Fitting a nanobody to a RelE family toxin

Nonpolar side chains gain from being buried, while charged ones need water or an opposite charge. This site mixes both kinds across helices and a neighboring strand, so a binder must cover one while accommodating the other. The target is a RelE family toxin of a type II toxin-antitoxin system from Sphingobacteriaceae, possibly one domain of it. All structures and binding outcomes here are computed, and none has been measured.

Target: MNFEIEISEAFRKAAKSLAKKHPSFKKDLTEFLEILAEKPTSGTPLGGGLYKVRMSISSKGKGKSGGARVIICVIFKHGKILLADIYDKSDFDTVDEKRIIKNLRSEGFDI

Starting nanobody: DVQLVESGGGLVQPGGSLRLSCAASESIDRINFLAWYRQGPGEQRELVAVIILGIFIRYADSVKGRFTISRDNAKNMVYLLMSNLRPEDTAVYYCNRGKSSPWGQGTQVTVSS

Folding the sequences together gives this model.
């Protein structure tokens, strides 16, 4: 199954912010997207079709708690992966999945 | 499905330039991963240049400063402008929207004195 990757505006803004903060971010995101397209459901289920997926941020050093979390929505019937949010793990501990779903709906996604 | 067709390859001398084209059969406006890959003789396919999320551009270290990827959404085209070509750039070049998508025929670039 070939999955197409879509992004929310929330994801785009967060990604631009992380790219400014972390020199390796663009490279790490490229590698992540290549892997994600091959294995779209490798993350931790959050409910509501959302998954939390780990992504390294190589310029943060070797700390295991380092890196980012990517929130995705997998839409199997249309073969799409929606990138809903991304954040630095060191900045946030928890995910508010209801707020993420609400934001996606306000952006016009049918979920 | 979007079909991607590569063209523009050829034989060129070291130091020369060449522009590769990738024609899409449908709109590419919302495609969030568009890349050029290459495969040299006896080698594995490697990423050369990529546009991700419509905003980030990345290059392999071996081509930085020499190659430029761009897109023209109105024409549904992706380009790879190659300058200061070297013999080690000899390869079949492929345009793709992600490794899970079918690969095209590619376009051969040969850099030889």
């Amino acid at each position: 199954m070939n999955f197409e990757i879509e992004i929310s505006e929330a994801f785009r803004k967060a990604a631009k912010s992380l790219a400014k903060k972390h020199p390796s971010f663009k490279k790490d995101l490229t590698e992540f997207l290549e892997i994600l397209a091959e294995k779209p459901t490798s993350g931790t289920p959050l409910g509501g079709g959302l998954y939390k997926v780990r992504m390294s941020i190589s310029s943060k050093g070797k700390g295991k708690s380092g890196g980012a979390r990517v929130i995705i929505c997998v839409i199997f019937k249309h073969g799409k992966i929606l990138l809903a949010d991304i954040y630095d793990k060191s900045d946030f501990d928890t995910v508010d999945e209801k707020r993420i779903i609400k934001n996606l709906r306000s952006e016009g996604f049918d979920i | 499905d979007v079909q991607l067709v590569e063209s523009g390859g050829g034989l060129v001398q070291p130091g020369g330039s060449l522009r590769l084209s990738c024609a899409a059969s449908e709109s590419i406006d919302r495609i969030n991963f568009l890349a050029w890959y290459r495969q040299g003789p006896g080698e594995q396919r490697e990423l050369v240049a990529v546009i991700i999320l419509g905003i980030f551009i990345r290059y392999a270290d071996s081509v930085k400063g020499r190659f430029t990827i761009s897109r023209d959404n109105a024409k549904n085209m992706v380009y790879l402008l190659m300058s200061n070509l070297r013999p080690e750039d000899t390869a079949v070049y492929y345009c793709n929207r992600g490794k899970s998508s079918p690969w095209g025929q590619g376009t051969q670039v040969t850099v030889s004195s």

Numbering is sequential along each chain, without an antibody scheme. Every substitution is in the nanobody and is made on the parent, the best design so far.

Trial 1. Problem: If I55→E and K99→R are adopted, are they worth keeping? Solution: No, predicted binding declines sharply. In the parent, CDR2's I55 rests against target K16, and CDR3's K99 grazes target E34 and E38. Both new charges look complementary, but the variant has no reliable placement, and the old contacts do not explain why.

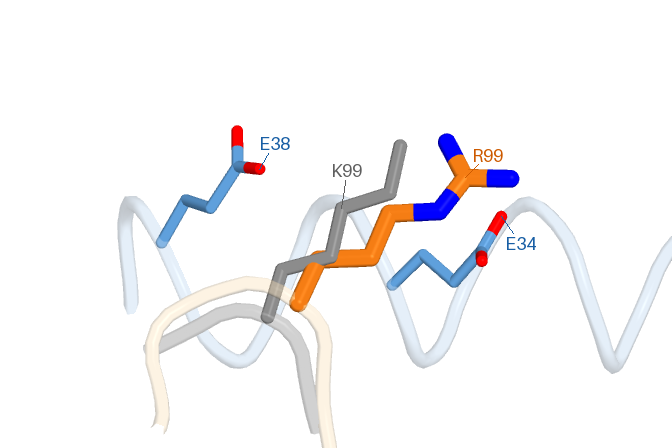
K99→R near target E34 and E38, overlaid on the parent's pose, with the old side chain gray, the new one orange and target residues blue. Here and below, any dashes link polar atoms that lie close in one sampled model; the text goes by what most predictions agree on, which may be fewer bonds.

Trial 2. Problem: After F33→D and S101→A, how well does the nanobody bind? Solution: The prediction is less well than before, with an uncertain pose. CDR1's F33 covers target T30, L33 and E34, whereas CDR3's S101 only brushes target N2. Aspartate may suffer by replacing a broad nonpolar ring with a negative charge beside E34.

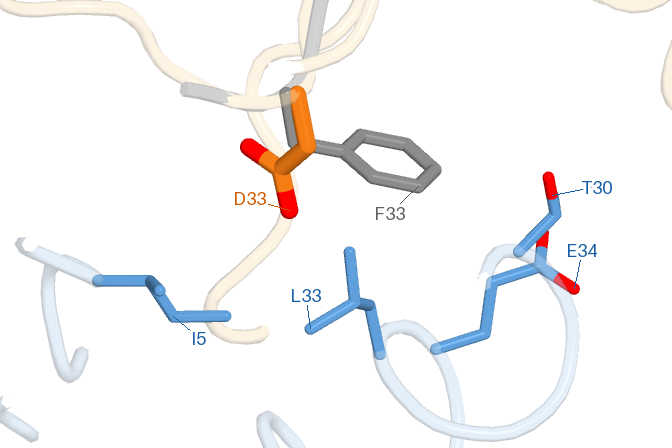
F33→D overlaid on the parent's pose, with target I5, T30, L33 and E34.

Trial 3. Problem: Does the F56→R, R97→K variant bind less well than the parent? Solution: Yes, far less well in the model, which finds no convincing fit. CDR2's F56 lies against target A15, A19, K26 and L29, and CDR3's R97 forms a salt bridge with target E4. Arginine may suit that largely nonpolar patch poorly, and the shorter lysine may compromise the bridge.

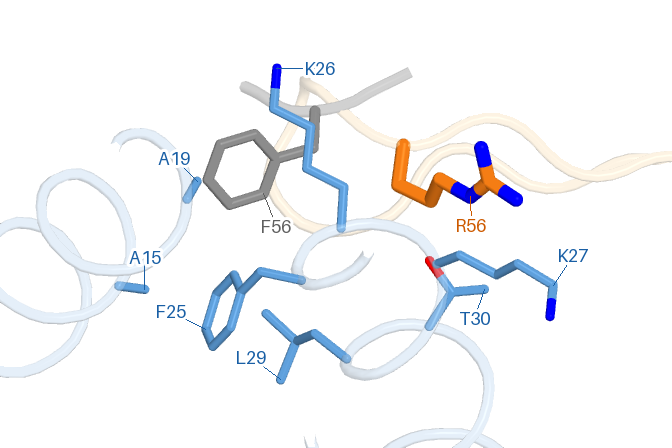
F56→R among target A15, A19, K26 and L29.

Trial 4. Problem: Are I52→K and R58→W worth adopting? Solution: No, computed binding falls steeply. In CDR2, I52 meets target L29, T30 and L33, while R58 lies along target K26 and K27. No dependable pose emerges. Burying lysine among leucines is a plausible cost, though tryptophan's bulk could also contribute.

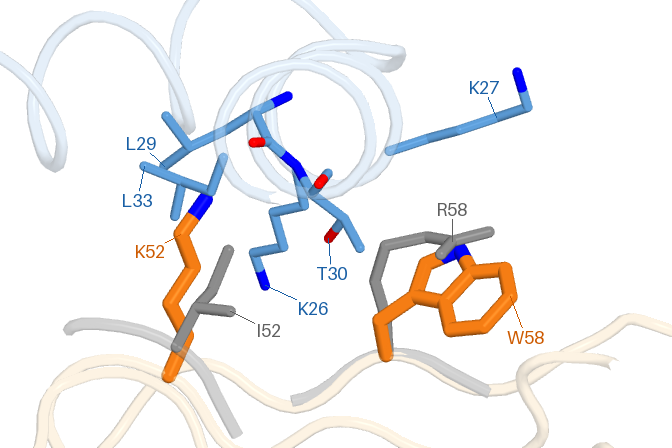
I52→K and R58→W overlaid on the parent's pose, with target K26, K27, L29, T30 and L33.

Trial 5. Problem: How well does the nanobody bind after R30→G and I55→E? Solution: Probably much less well, and its modelled position is unsettled. CDR1's R30 scarcely reaches target I5, and I55 leans on target K16. This repeats a substitution from trial 1 with a different partner, but these modest contacts do not account for the drop.

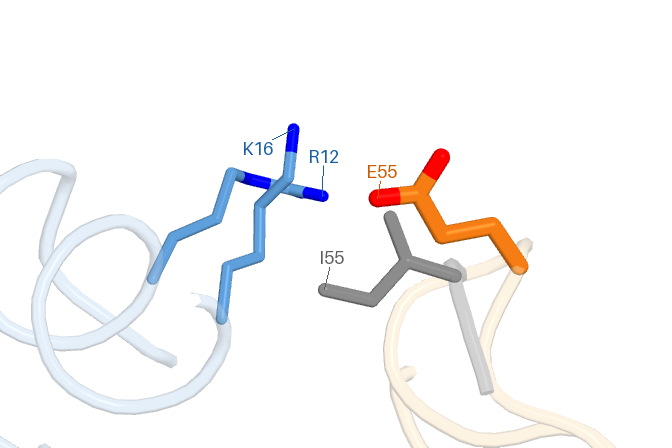
I55→E overlaid on the parent's pose, near target R12 and K16.

Trial 6. Problem: Does the F33→L, F56→K variant bind less well than the parent? Solution: Yes, it is predicted to be far weaker, with no trustworthy pose. Leucine offers less surface to target T30, L33 and E34, while lysine brings charge to the patch around target A19 and L29. Either could be costly.

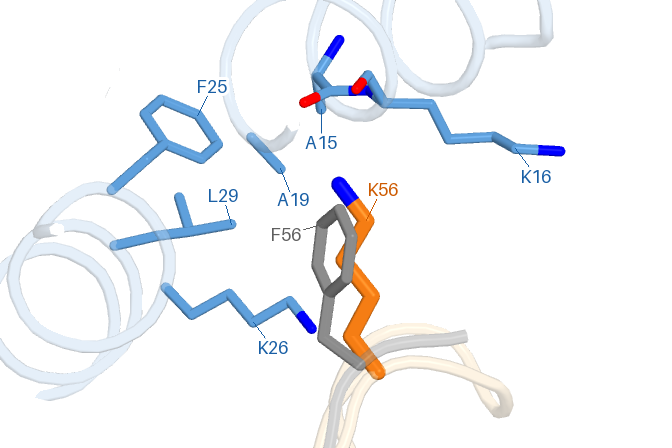
F56→K overlaid on the parent's pose, with target A15, K16, A19, K26 and L29.

Trial 7. Problem: If I55→E and R58→Y are adopted, are they worth keeping? Solution: Yes, predicted binding improves, and this becomes the parent. E55 lightly touches target R12 and K16. Y58 rests against target K27, where arginine met both K26 and K27, and nanobody V50 gains contact with target T30. Since I55→E fared badly with other partners, removing a positive charge beside the lysines may be what helps.

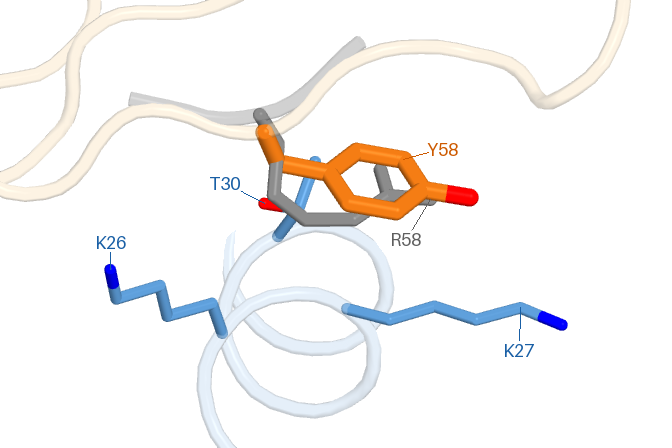
R58→Y beside target K26, K27 and T30.

Trial 8. Problem: After R97→I and S101→G, how well does it bind? Solution: Probably less well, by the calculation. I97 loses the salt bridge to target E4 and finds no lasting contact. G101 gains a backbone hydrogen bond to target N2, which apparently cannot compensate.

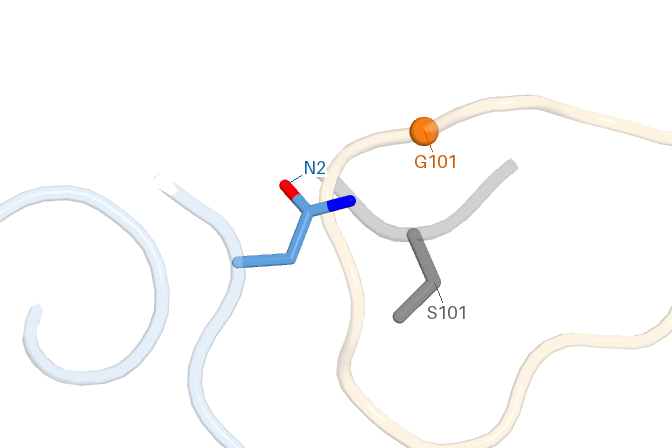
S101→G beside target N2.

Trial 9. Problem: Does the Y58→N, S100→G variant bind less well than the parent? Solution: No, it is expected to bind about as well, and the parent stays. N58 trades contact with target K27 for contact with K26 and hydrogen bonds to the K26 backbone and T30. CDR3's G100 loses serine's backbone hydrogen bond to target N2, and nanobody F33 leaves target T30. Gains and losses may cancel.

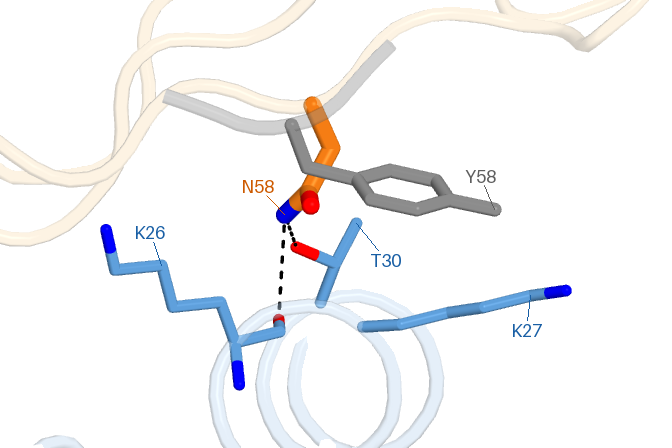
Y58→N with target K26, K27 and T30.

Trial 10. Problem: Would L53→K and S100→R be worth keeping? Solution: No, modelled binding declines greatly and the pose becomes doubtful. CDR2's L53 nestles against target I7, F11 and L29, a hydrophobic cluster where lysine would probably lose water without finding a countercharge. R100 could also disturb the backbone hydrogen bond to target N2.

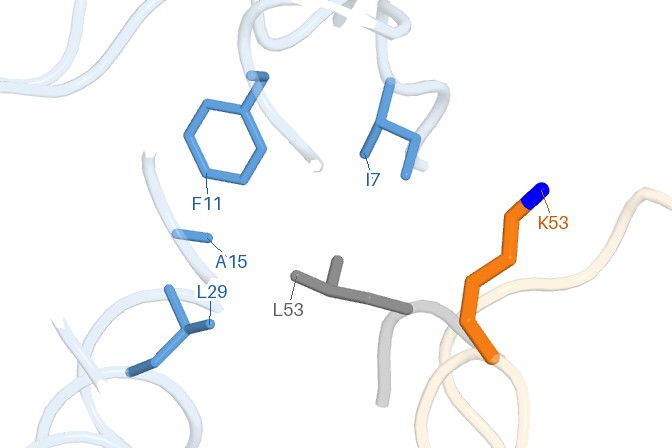
L53→K overlaid on the parent's pose, among target I7, F11, A15 and L29.

Trial 11. Problem: After F56→N and R97→K, how well does it bind? Solution: Much less well, according to the model, which cannot place it securely. The parent's F56 spans target A15, K16, A19, F25, K26 and L29, a surface asparagine may be too polar for. As in trial 3, R97→K also alters the partner of target E4, so the effects remain entangled.

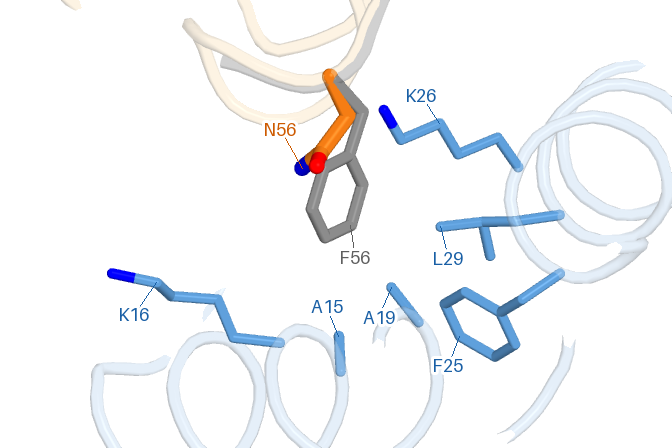
F56→N overlaid on the parent's pose, with target A15, A19, F25 and L29.

Trial 12. Problem: Does the Y58→K, K99→P variant bind less well than the parent? Solution: Yes, far less well in prediction, without a credible pose. K58 returns a positive charge to the vicinity of target K27, inviting repulsion. P99 removes a charge near target E34 and may distort CDR3.

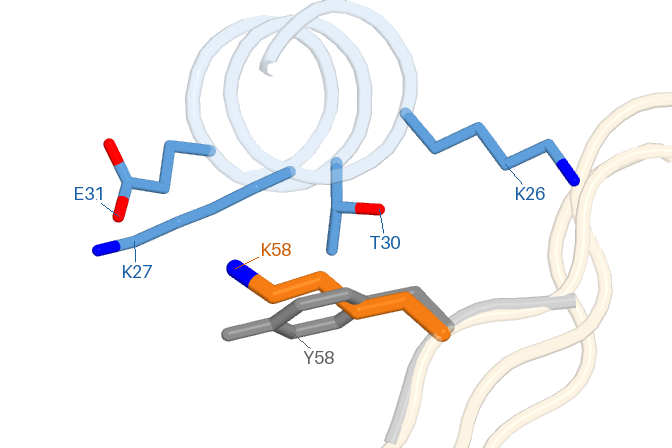
Y58→K overlaid on the parent's pose, near target K26, K27, T30 and E31.

Trial 13. Problem: If F56→Y and K99→N are adopted, are they worth keeping? Solution: No, computed binding drops heavily, leaving the arrangement uncertain. Tyrosine adds only a hydroxyl, but the patch around target A15, A19 and F25 may lack room or a partner for it. N99 also gives up a positive charge that lay close to target E34.

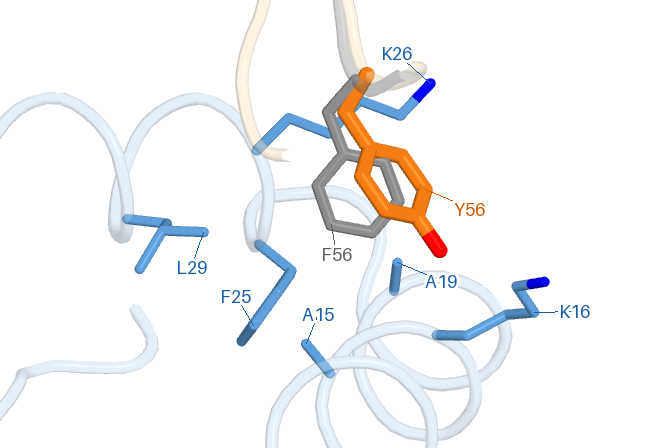
F56→Y among target A15, A19, F25 and L29.

Trial 14. Problem: After I52→L and K99→R, how well does it bind? Solution: Better, the model predicts, and both substitutions carry forward. Residue 52 shifts from target L29 and L33 to K26, L29 and T30, while nanobody F56 leaves L29. R99 turns a glancing contact with target E34 into a salt bridge, a plausible source of gain. K99→R was also in trial 1, so its value may depend on its surroundings.

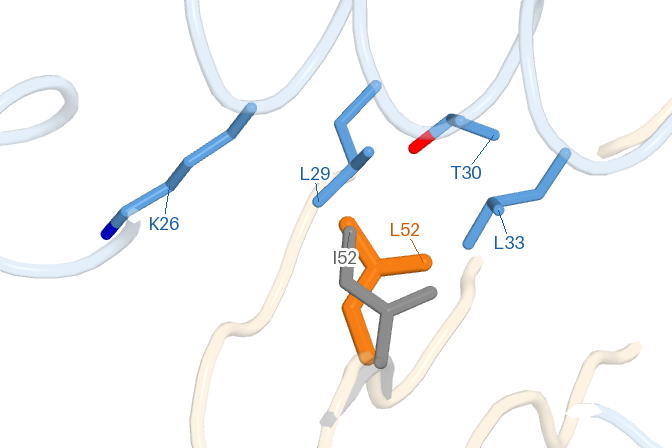
I52→L with target K26, L29, T30 and L33.

Trial 15. Problem: Does the R30→G, F56→L variant bind less well than the parent? Solution: No, it is predicted to bind better and becomes the parent. Residue 30 has no persistent target contact before or after. Of phenylalanine's contacts with target A15, K16, A19 and K26, L56 keeps only A19, and nanobody L52 leaves target L29. However, nanobody I57 gains a backbone hydrogen bond to target K26. Perhaps a smaller, still nonpolar side chain lets CDR2 settle differently, though glycine may contribute.

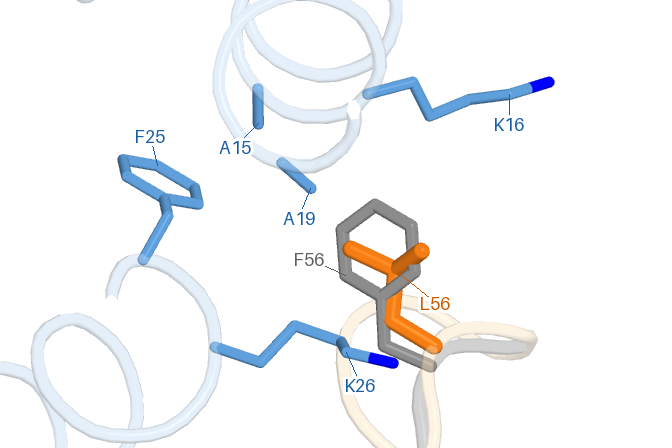
F56→L with target A15, K16, A19, F25 and K26.

Trial 16. Problem: Are Y58→E and R99→Q worth adopting? Solution: Not especially; predicted binding barely changes, so the parent stands. E58 touches target K26 and K27, as tyrosine does. Q99 abandons the salt bridge to target E34 and meets target E4 and I5. These contacts, or glutamate's attraction to the lysines, may offset the loss.

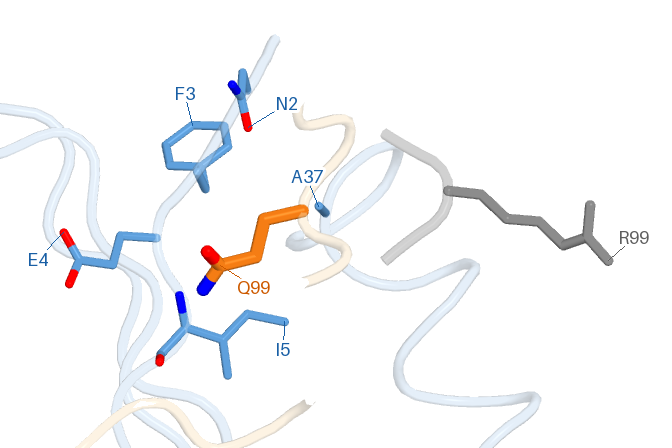
R99→Q near target E4 and I5, with the parent overlaid on the new pose.

The best design comes from trial 15 and carries R30→G, I52→L, I55→E, F56→L, R58→Y and K99→R. It is predicted to bind far better than the start, with moderate confidence in the modelled interface.

Final nanobody: DVQLVESGGGLVQPGGSLRLSCAASESIDGINFLAWYRQGPGEQRELVAVILLGELIYYADSVKGRFTISRDNAKNMVYLLMSNLRPEDTAVYYCNRGRSSPWGQGTQVTVSS

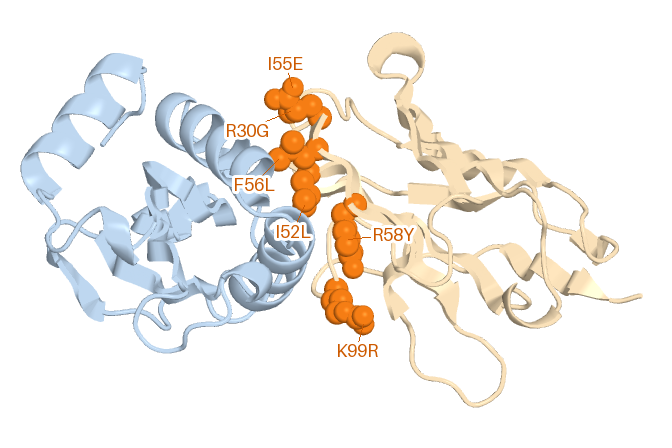
The final complex, with the target pale blue, the nanobody pale orange and side chains that differ from the start as orange spheres.

What does this target want from a binder? Because substitutions came in pairs, individual preferences remain inferences. The predictions favor a nonpolar center: nanobody F33 over target T30, L33 and E34, L52 against K26 and T30, L53 against I7, F11 and L29, and L56 against A19.

Around it they favor complementary charges, with nanobody E55 bridging to target K16, R97 to E4 and R99 to E34. Hydrogen bonds add anchors, from nanobody N32 to the target's I5 backbone, from Y37 to target E34, and from the backbones of L53, I57 and S100 to target R12, K26 and N2. Nanobody position 58 accommodates tyrosine, asparagine or glutamate beside the target's lysines.

The predictions disfavor charge at nanobody positions 33, 52 and 53, polar or charged groups at 56, positive charge at 58, and replacing R97. They also caution against judging a substitution from one pairing, since R30→G, I55→E and K99→R each appear in both a much weaker and a stronger predicted binder.